The binder covers a stretch of β-sheet on its target, including an exposed strand edge, along with the helices and loops on either side. The target is a DUF3037 domain-containing protein from Actinomycetes, and its partner is an 80-residue minibinder.

Target sequence: MSRHAFQYAVLRAVPRIDRGEFVNVGVILYCQGLDYLHASVVVDDVRLRALAEEVDLDAVRTSAEAVVTACRHPEGTAREGTGLAHTFGRLTAPRSTVVQPSPVHAGVTEDPAHTLGALLGKLVAPPAPR

Starting binder: QSFIDDFLEFAKEINPYYDADAFRQNFSKNGKDFMLDGSTDDLDLYEITSWKKSGNTLTFTAVNIDDPSDTVTVTMKKKQ

Here is the predicted structure of the unmutated complex.
Amino acid sequence: MSRHAFQYAVLRAVPRIDRGEFVNVGVILYCQGLDYLHASVVVDDVRLRALAEEVDLDAVRTSAEAVVTACRHPEGTAREGTGLAHTFGRLTAPRSTVVQPSPVHAGVTEDPAHTLGALLGKLVAPPAPR
Amino acid sequence: QSFIDDFLEFAKEINPYYDADAFRQNFSKNGKDFMLDGSTDDLDLYEITSWKKSGNTLTFTAVNIDDPSDTVTVTMKKKQ
Repeated sequence: MSRHAFQYAVLRAVPRIDRGEFVNVGVILYCQGLDYLHASVVVDDVRLRALAEEVDLDAVRTSAEAVVTACRHPEGTAREGTGLAHTFGRLTAPRSTVVQPSPVHAGVTEDPAHTLGALLGKLVAPPAPR
Repeated sequence: QSFIDDFLEFAKEINPYYDADAFRQNFSKNGKDFMLDGSTDDLDLYEITSWKKSGNTLTFTAVNIDDPSDTVTVTMKKKQ
């Protein structure tokens, strides 16, 4: 049973750049060995409005969904692996936009689609009560 | 040479913005190196037990810290 290294970043919505507060709204995940590059997003309106009542939720969703779309239509060379890696690097480069990537993290998986769902549940869905 | 240095050499081939210091802080402790187990819902940790770099290939072996029978071998390749 094959396991593969993967890398991921969390997508963060930053309603007010001057305050630097954020809510996690998605995950982008790259698994080179399986040619897997996908992102998935979940935008929580209540949590974002708690940070900034006047947040433009449509802008947050549009920016987050642009990452998902870029993963489906990667730019680059005709060689598939090179195009996915380049796209992941570009999408996880530091930036000061309304949706920003976290630092890149790594792990091991046999099923990157399952891993993406697990990361969404753990890091993006509202946390369980402690 | 440490596993983390070799892993980051391969990882940075695909992401020049990879934050090496953050990775070390999160996944290297007391001379041991770890990786997430992405195959579970709990996202447990693997401890890295051995590795070998050969040309454009890095192979490493890891063990689930809570289940010694859960051992995996992973191969990474640099892109050309």

All complexes here are computer models, so structures and outcomes alike are predicted, not measured. Target residues are always marked as such, and all others belong to the binder. Each variant is made from the running best, initially the starting binder.

## Variant 1

N26, in helix 2, grazes target H105. L36, in strand 1, rests against target Y8 and pairs its backbone with target V108. Loop residue S39 hydrogen-bonds to the backbone of target E110. Is the N26T, L36E, S39D variant a weaker or stronger partner for the target?

Result: Stronger, the models suggest, and it becomes the running best. E36 keeps the old contacts, hydrogen-bonds to target Y8 and H105, and extends the backbone pairing to target A106. D39 adds a salt bridge to target R3 and a hydrogen bond to target T109, despite the like charge of target E110 nearby. T26 makes only light contact. The two carboxylates probably help by finding polar partners, though no change is tested alone.

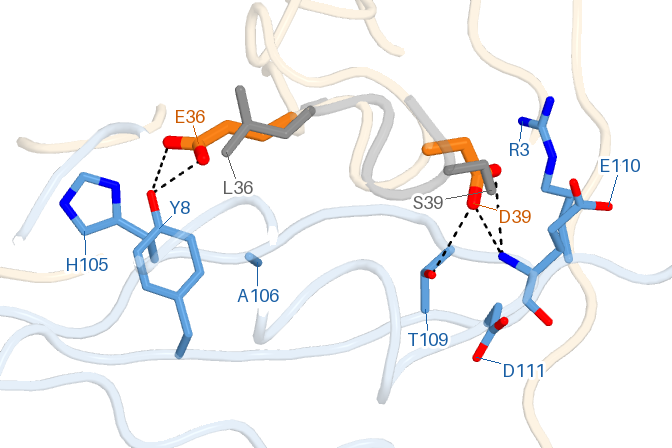
S39D and L36E, with old side chains gray, new ones orange, and target residues including R3, Y8, H105 and T109 blue. Only one of the repeated predictions is pictured each time, with dashes for its possible hydrogen bonds; only those that persist from model to model count as bonds in the text.

## Variant 2

In helix 1, F7 lies against target Q7 and A106, while K12 has no lasting contact. Will F7Y and K12L let the binder engage the target more strongly?

Result: Yes, more strongly by prediction, and both changes are carried forward in the new running best. Y7 keeps the ring's packing, reaches target A5 and hydrogen-bonds to target Q7. L12 settles against target Y30 and F88. The added hydroxyl and a nonpolar side chain covering two aromatic rings may both contribute.

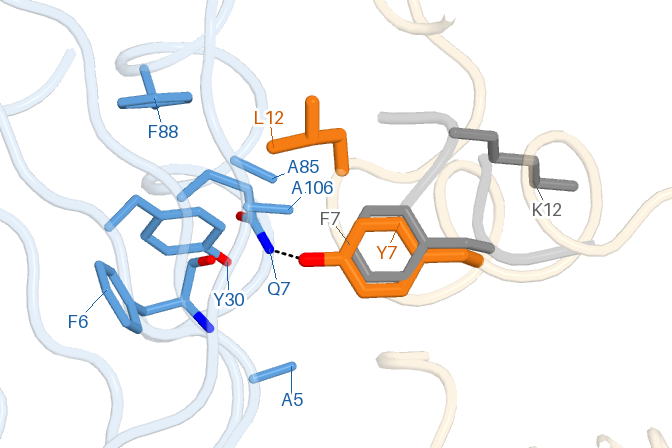
F7Y and K12L beside target A5, Q7, Y30, F88 and A106.

## Variant 3

A11, in helix 1, lightly touches target Q7, Y30, Q32 and A85. F60, in strand 3, meets target V108. After A11F and F60L, is this a worse binder than the running best?

Result: Yes, it is predicted to bind far worse. F11 contacts target Q7, but L60 has no stable contact and L12 leaves target Y30. Crowding at position 11, lost packing at 60, or both could be responsible.

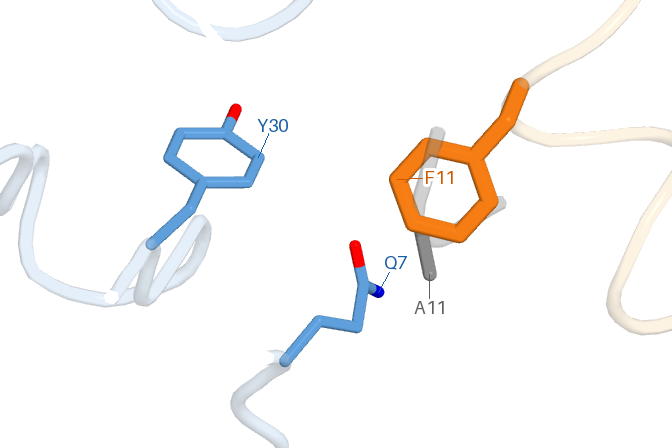
A11F near target Q7 and Y30, with the old binder overlaid on the new pose.

## Variant 4

L12 covers target Y30 and F88, and K77, in strand 4, bonds through its backbone to target Q32. Is binding lower or higher after L12T and K77Y?

Result: Lower, as computed. Y77 preserves the backbone bond, but T12 makes no lasting contact. Threonine may be too short and polar for the aromatic patch.

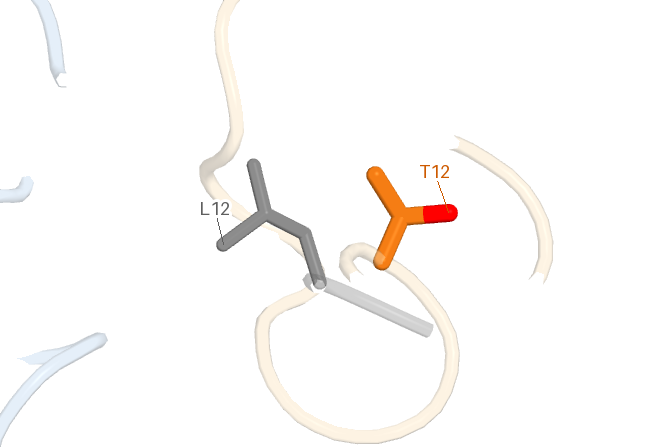
L12T, with the old binder overlaid on the new pose.

## Variant 5

A11 skims the surface around target Q7, L12 sits on target Y30 and F88, and loop residue P16 meets target H86. Compared with the running best, does the A11V, L12Q, P16A version have improved binding?

Result: No, predicted binding declines steeply. The binder cannot be placed reliably, so there are no new contacts to explain why.

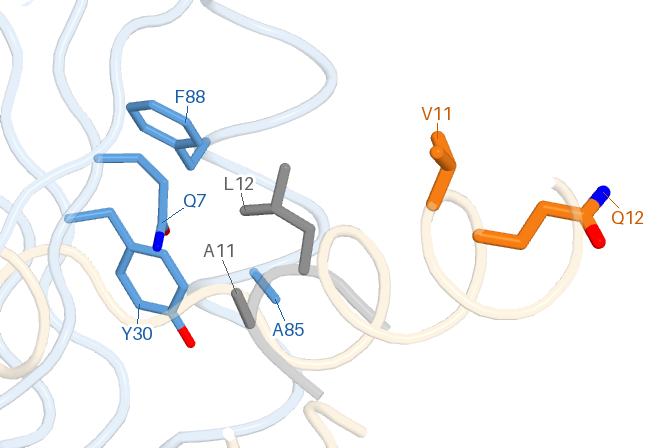
A11V and L12Q overlaid on the earlier pose, near target Q7, Y30, A85 and F88.

## Variant 6

Loop residue Y17 lies along target H86, G89 and R90, and F27, in helix 2, touches target A106. Do Y17R and F27Y make a weaker or stronger partner?

Result: Weaker, it appears from the model. Y27 gains hydrogen bonds to target H105 and the backbone of target A106, but R17 only brushes target A93 and P94. Losing the ring against the target helix may outweigh those gains.

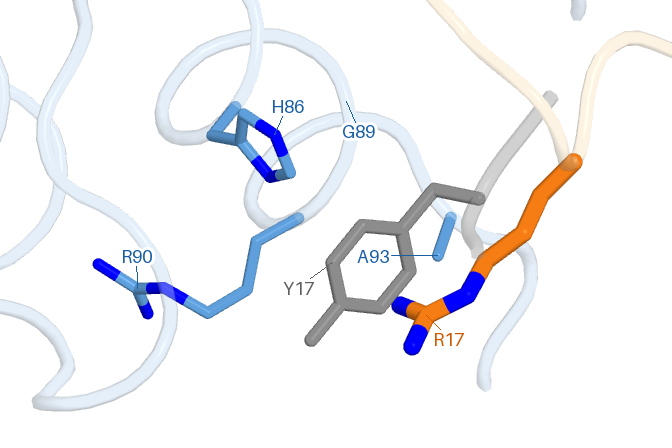
Y17R with target H86, G89, R90 and A93.

## Variant 7

L12 contacts target Y30 and F88, while D39 bonds to target R3, T109 and E110. Will L12Y and D39P tighten the binder's hold?

Result: No, the expected hold is far weaker. Y12 packs against target Q7, A85 and F88, and P39 against target T115 and A118. Proline has neither a charge nor a backbone NH, so the lost polar network is a plausible cause, though the bulkier Y12 may share the blame.

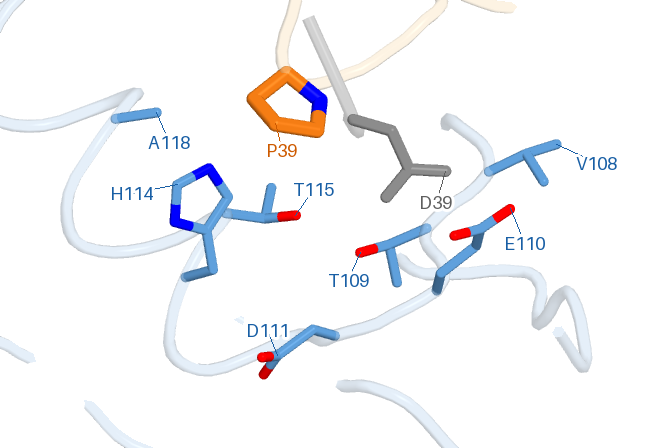
D39P with target T109, E110, T115 and A118.

## Variant 8

Y7 hydrogen-bonds to target Q7, and L12 covers target Y30 and F88. T26 lies along target P103 to H105, bonding to the backbone of target V104. Do Y7F, L12K and T26H give a worse binder than the running best?

Result: Yes, it binds worse in the prediction. F7 retains only target A106, K12 has no steady partner, and H26 bonds to target H105 instead. Undoing variant 2 probably costs binding, although T26H may also matter.

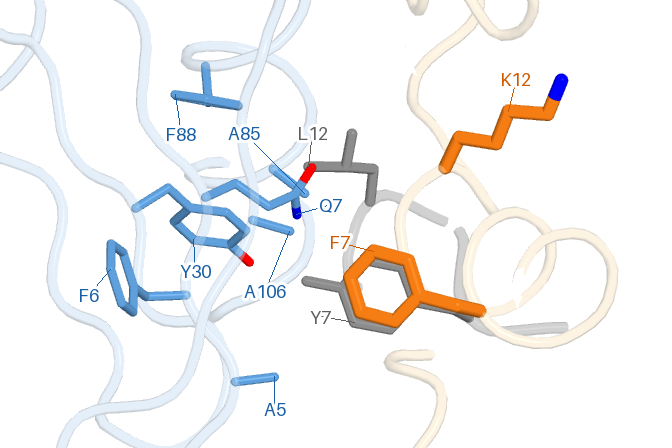
Y7F and L12K with target Q7, Y30, F88 and A106.

## Variant 9

L12 rests on target Y30 and F88. D39 forms a salt bridge with target R3, to which Y46 in strand 2 also hydrogen-bonds. Is binding lower or higher after L12Q, D39S and Y46M?

Result: Modelled binding is lower. Q12 loses the aromatic patch, S39 keeps only target E110, and M46 just grazes target V108. Giving up two links to target R3 likely adds to the loss at position 12.

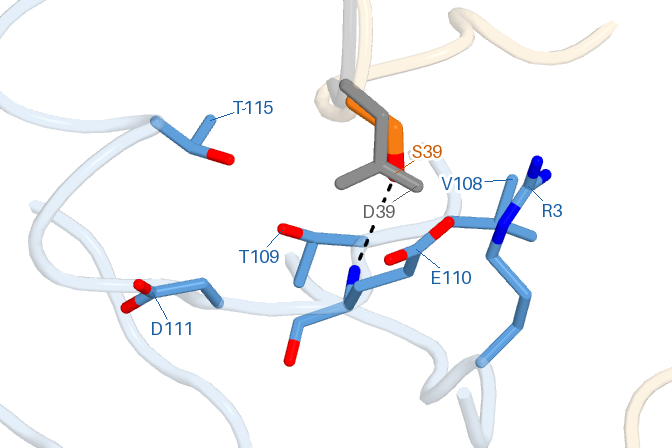
D39S with target R3, T109 and E110.

## Variant 10

E36 hydrogen-bonds to target Y8 and H105, while its strand neighbor D37 scarcely reaches target R3 and V108. Does the E36A, D37E version improve on the running best?

Result: No, computed binding falls sharply, and no dependable arrangement of the complex emerges. Alanine cannot make glutamate's side-chain hydrogen bonds, which is one possible reason.

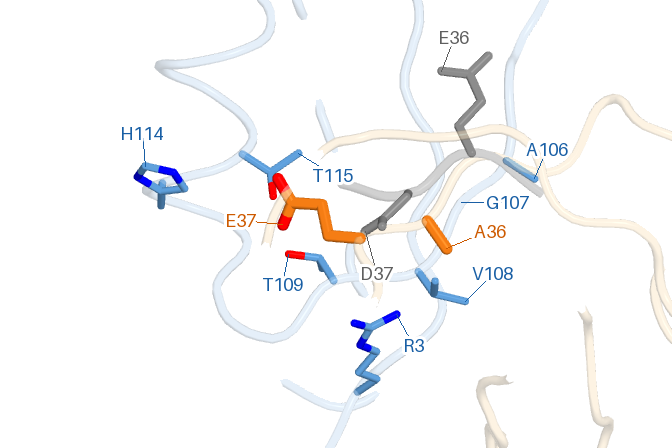
E36A and D37E overlaid on the earlier pose, near target R3, A106 and V108.

## Variant 11

P16 touches target H86, E36 links target Y8 and H105, and loop residue L43 leans on target L119 and K122. Is the P16A, E36N, L43A variant a weaker or stronger partner?

Result: Much weaker, by prediction, and its position on the target is uncertain. Trimming three contacting side chains may loosen several parts of the interface at once.

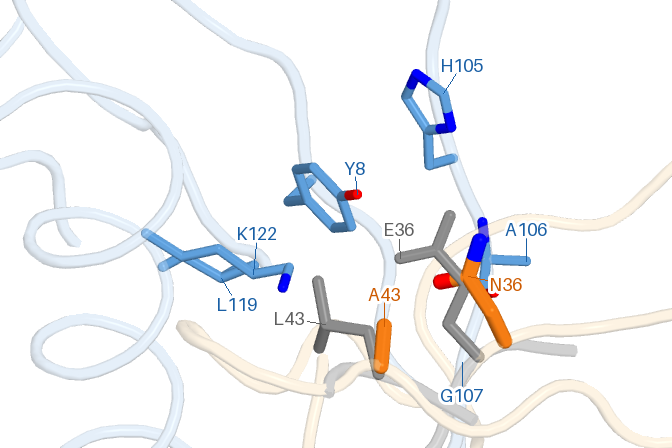
E36N and L43A overlaid on the earlier pose, near target Y8, H105, L119 and K122.

## Variant 12

Y17 covers target H86, G89 and R90, and T26 bonds to the backbone of target V104. Will Y17D and T26E let the binder engage more strongly?

Result: No, less strongly in the model. D17 only skims target A93 and P94, and E26 does likewise at target P103 and H105. Neither acid seems to replace the packing it removes.

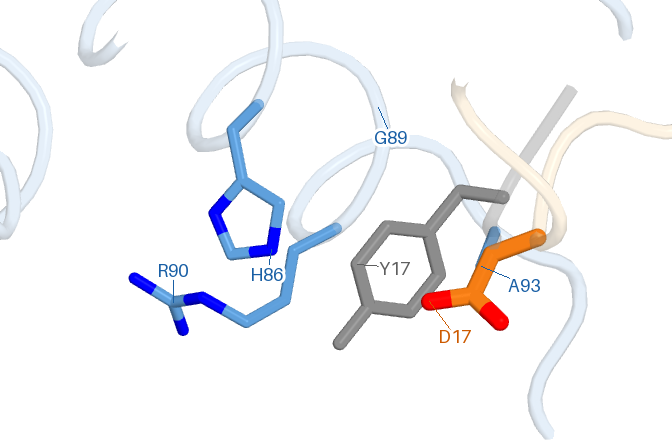
Y17D with target H86, G89, R90 and A93.

## Variant 13

L12 meets target Y30 and F88, Y17 lies on the helix around target G89, and V72, in strand 4, touches target R3. Is the binder worse than the running best after L12K, Y17L and V72I?

Result: Yes, it is expected to bind much worse. I72 adds target V108, but K12 lacks a stable contact and L17 hardly reaches target P94. Nonpolar character alone appears insufficient at 17, though its effect cannot be separated from the other changes.

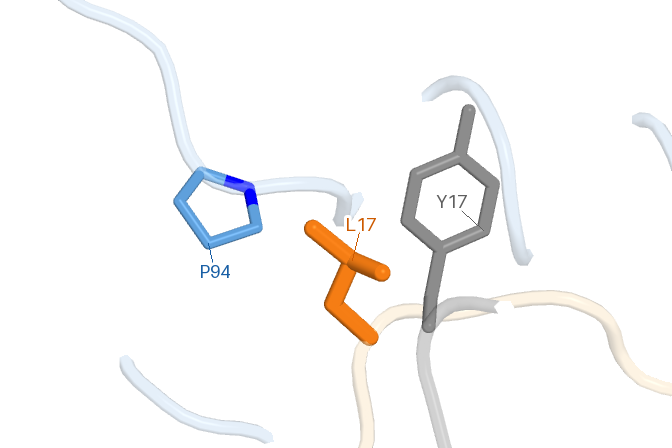
Y17L near target P94, with the old binder overlaid on the new pose.

## Variant 14

D37 lightly contacts target R3 and V108. G38, just past strand 1, makes backbone hydrogen bonds to target V108 and T115. Is binding lower or higher after D37A and G38S?

Result: Far lower, as predicted, with no trustworthy placement of the binder. Position 38 may need glycine's small size or backbone freedom, but the loss of D37 could also matter.

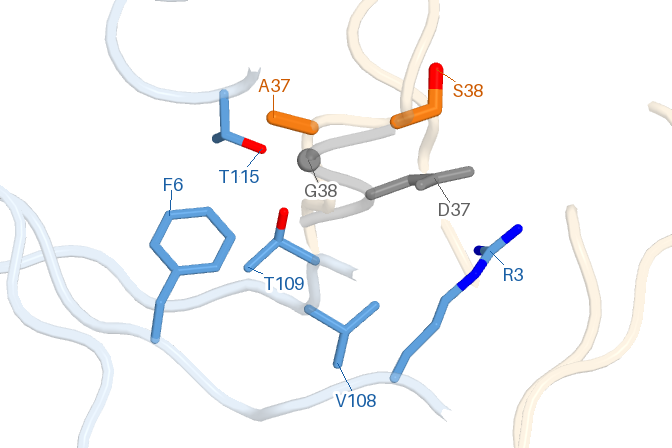
G38S and D37A with target R3, F6, V108 and T115.

## Variant 15

Y17 rests on target H86, G89 and R90, and M76, in strand 4, on target A5. Compared with the running best, is binding improved by Y17K and M76Y?

Result: No, modelled binding declines greatly. Y76 adds contact with target Q32 and a hydrogen bond to target Q7, while K17 trades the helix for target A93. Losing the ring at 17 again seems costly, and L12 also slips off target Y30.

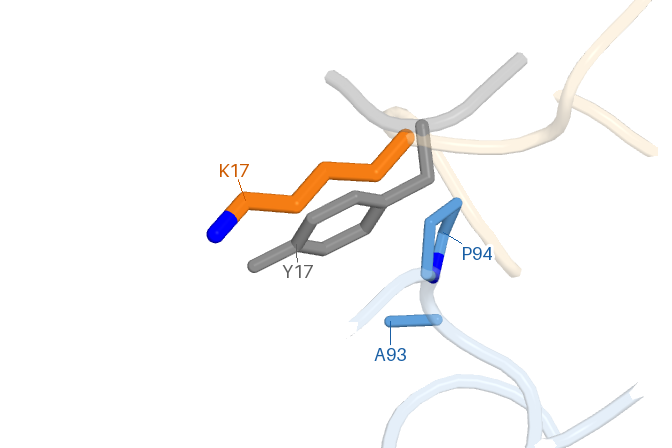
Y17K near target A93 and P94, with the old binder overlaid on the new pose.

## Variant 16

F27 touches target A106, and E36 hydrogen-bonds to target Y8 and H105. Is the F27Y, E36I variant a weaker or stronger partner?

Result: Weaker, the prediction suggests. I36 keeps the backbone pairing and the packing against target Y8, but neither side-chain hydrogen bond. Y27 bonds to target H105. This fits a preference for glutamate at 36, although F27Y, also present in variant 6, may carry its own cost.

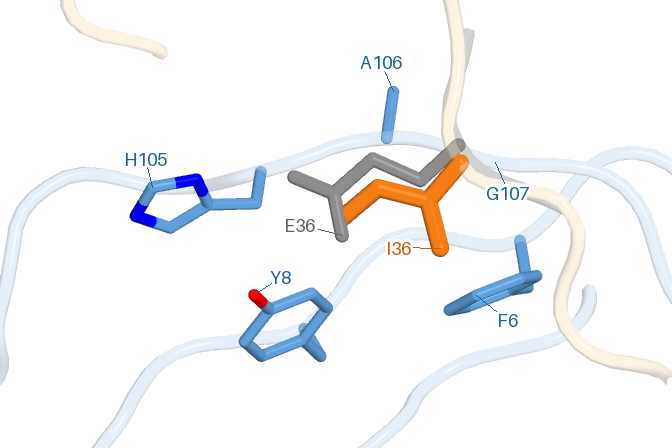
E36I with target Y8, H105 and A106.

## Variant 17

M35, in strand 1, lies over target A106 and G107. D37 brushes target R3 and V108, and G38 bonds to target V108 and T115. Will M35V, D37W and G38M strengthen the binder's engagement?

Result: No, computed binding is far weaker, and the model leaves the binder's position unresolved. Large side chains at 37 and 38 may obstruct the strand pairing, but there are no reliable contacts to confirm this.

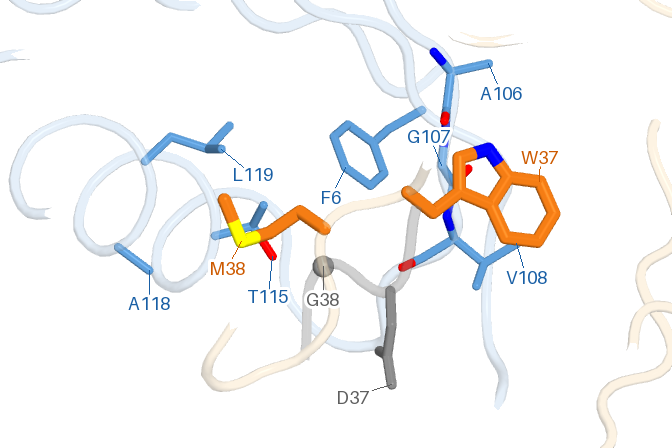
G38M and D37W overlaid on the earlier pose, near target F6, V108, T115 and L119.

## What this target wants

The best design overall is variant 2, which carries F7Y, K12L, N26T, L36E and S39D and is predicted to bind far better than the start.

Final binder: QSFIDDYLEFALEINPYYDADAFRQTFSKNGKDFMEDGDTDDLDLYEITSWKKSGNTLTFTAVNIDDPSDTVTVTMKKKQ

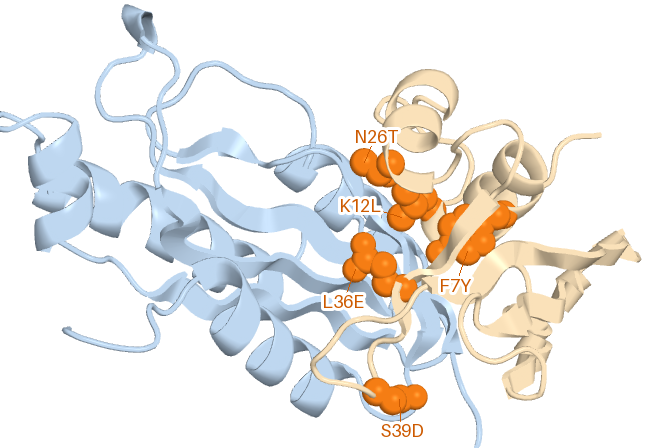
The final complex, with the target pale blue, the binder pale orange and side chains that differ from the start as orange spheres.

The predictions favor a binder whose backbone at 36 and 38 pairs with the strand edge at target A106 and V108. They favor glycine at 38, glutamate at 36 to reach target Y8 and H105, and aspartate at 39 to meet target R3 and T109. Elsewhere they favor tyrosine at 7 to bond with target Q7, leucine at 12 to cover target Y30 and F88, and tyrosine at 17 to lie along target H86, G89 and R90. T26, L43, Y46 and F60 supply supporting contacts.

The models disfavor variants that put polar side chains at 12, remove the ring at 17, give up the carboxylate at 36 or 39, or add bulk at 11 or 38. Because the changes always come in groups, each of these preferences is an inference. Throughout, a new hydrogen bond does not ensure better predicted binding when established contacts are lost alongside it.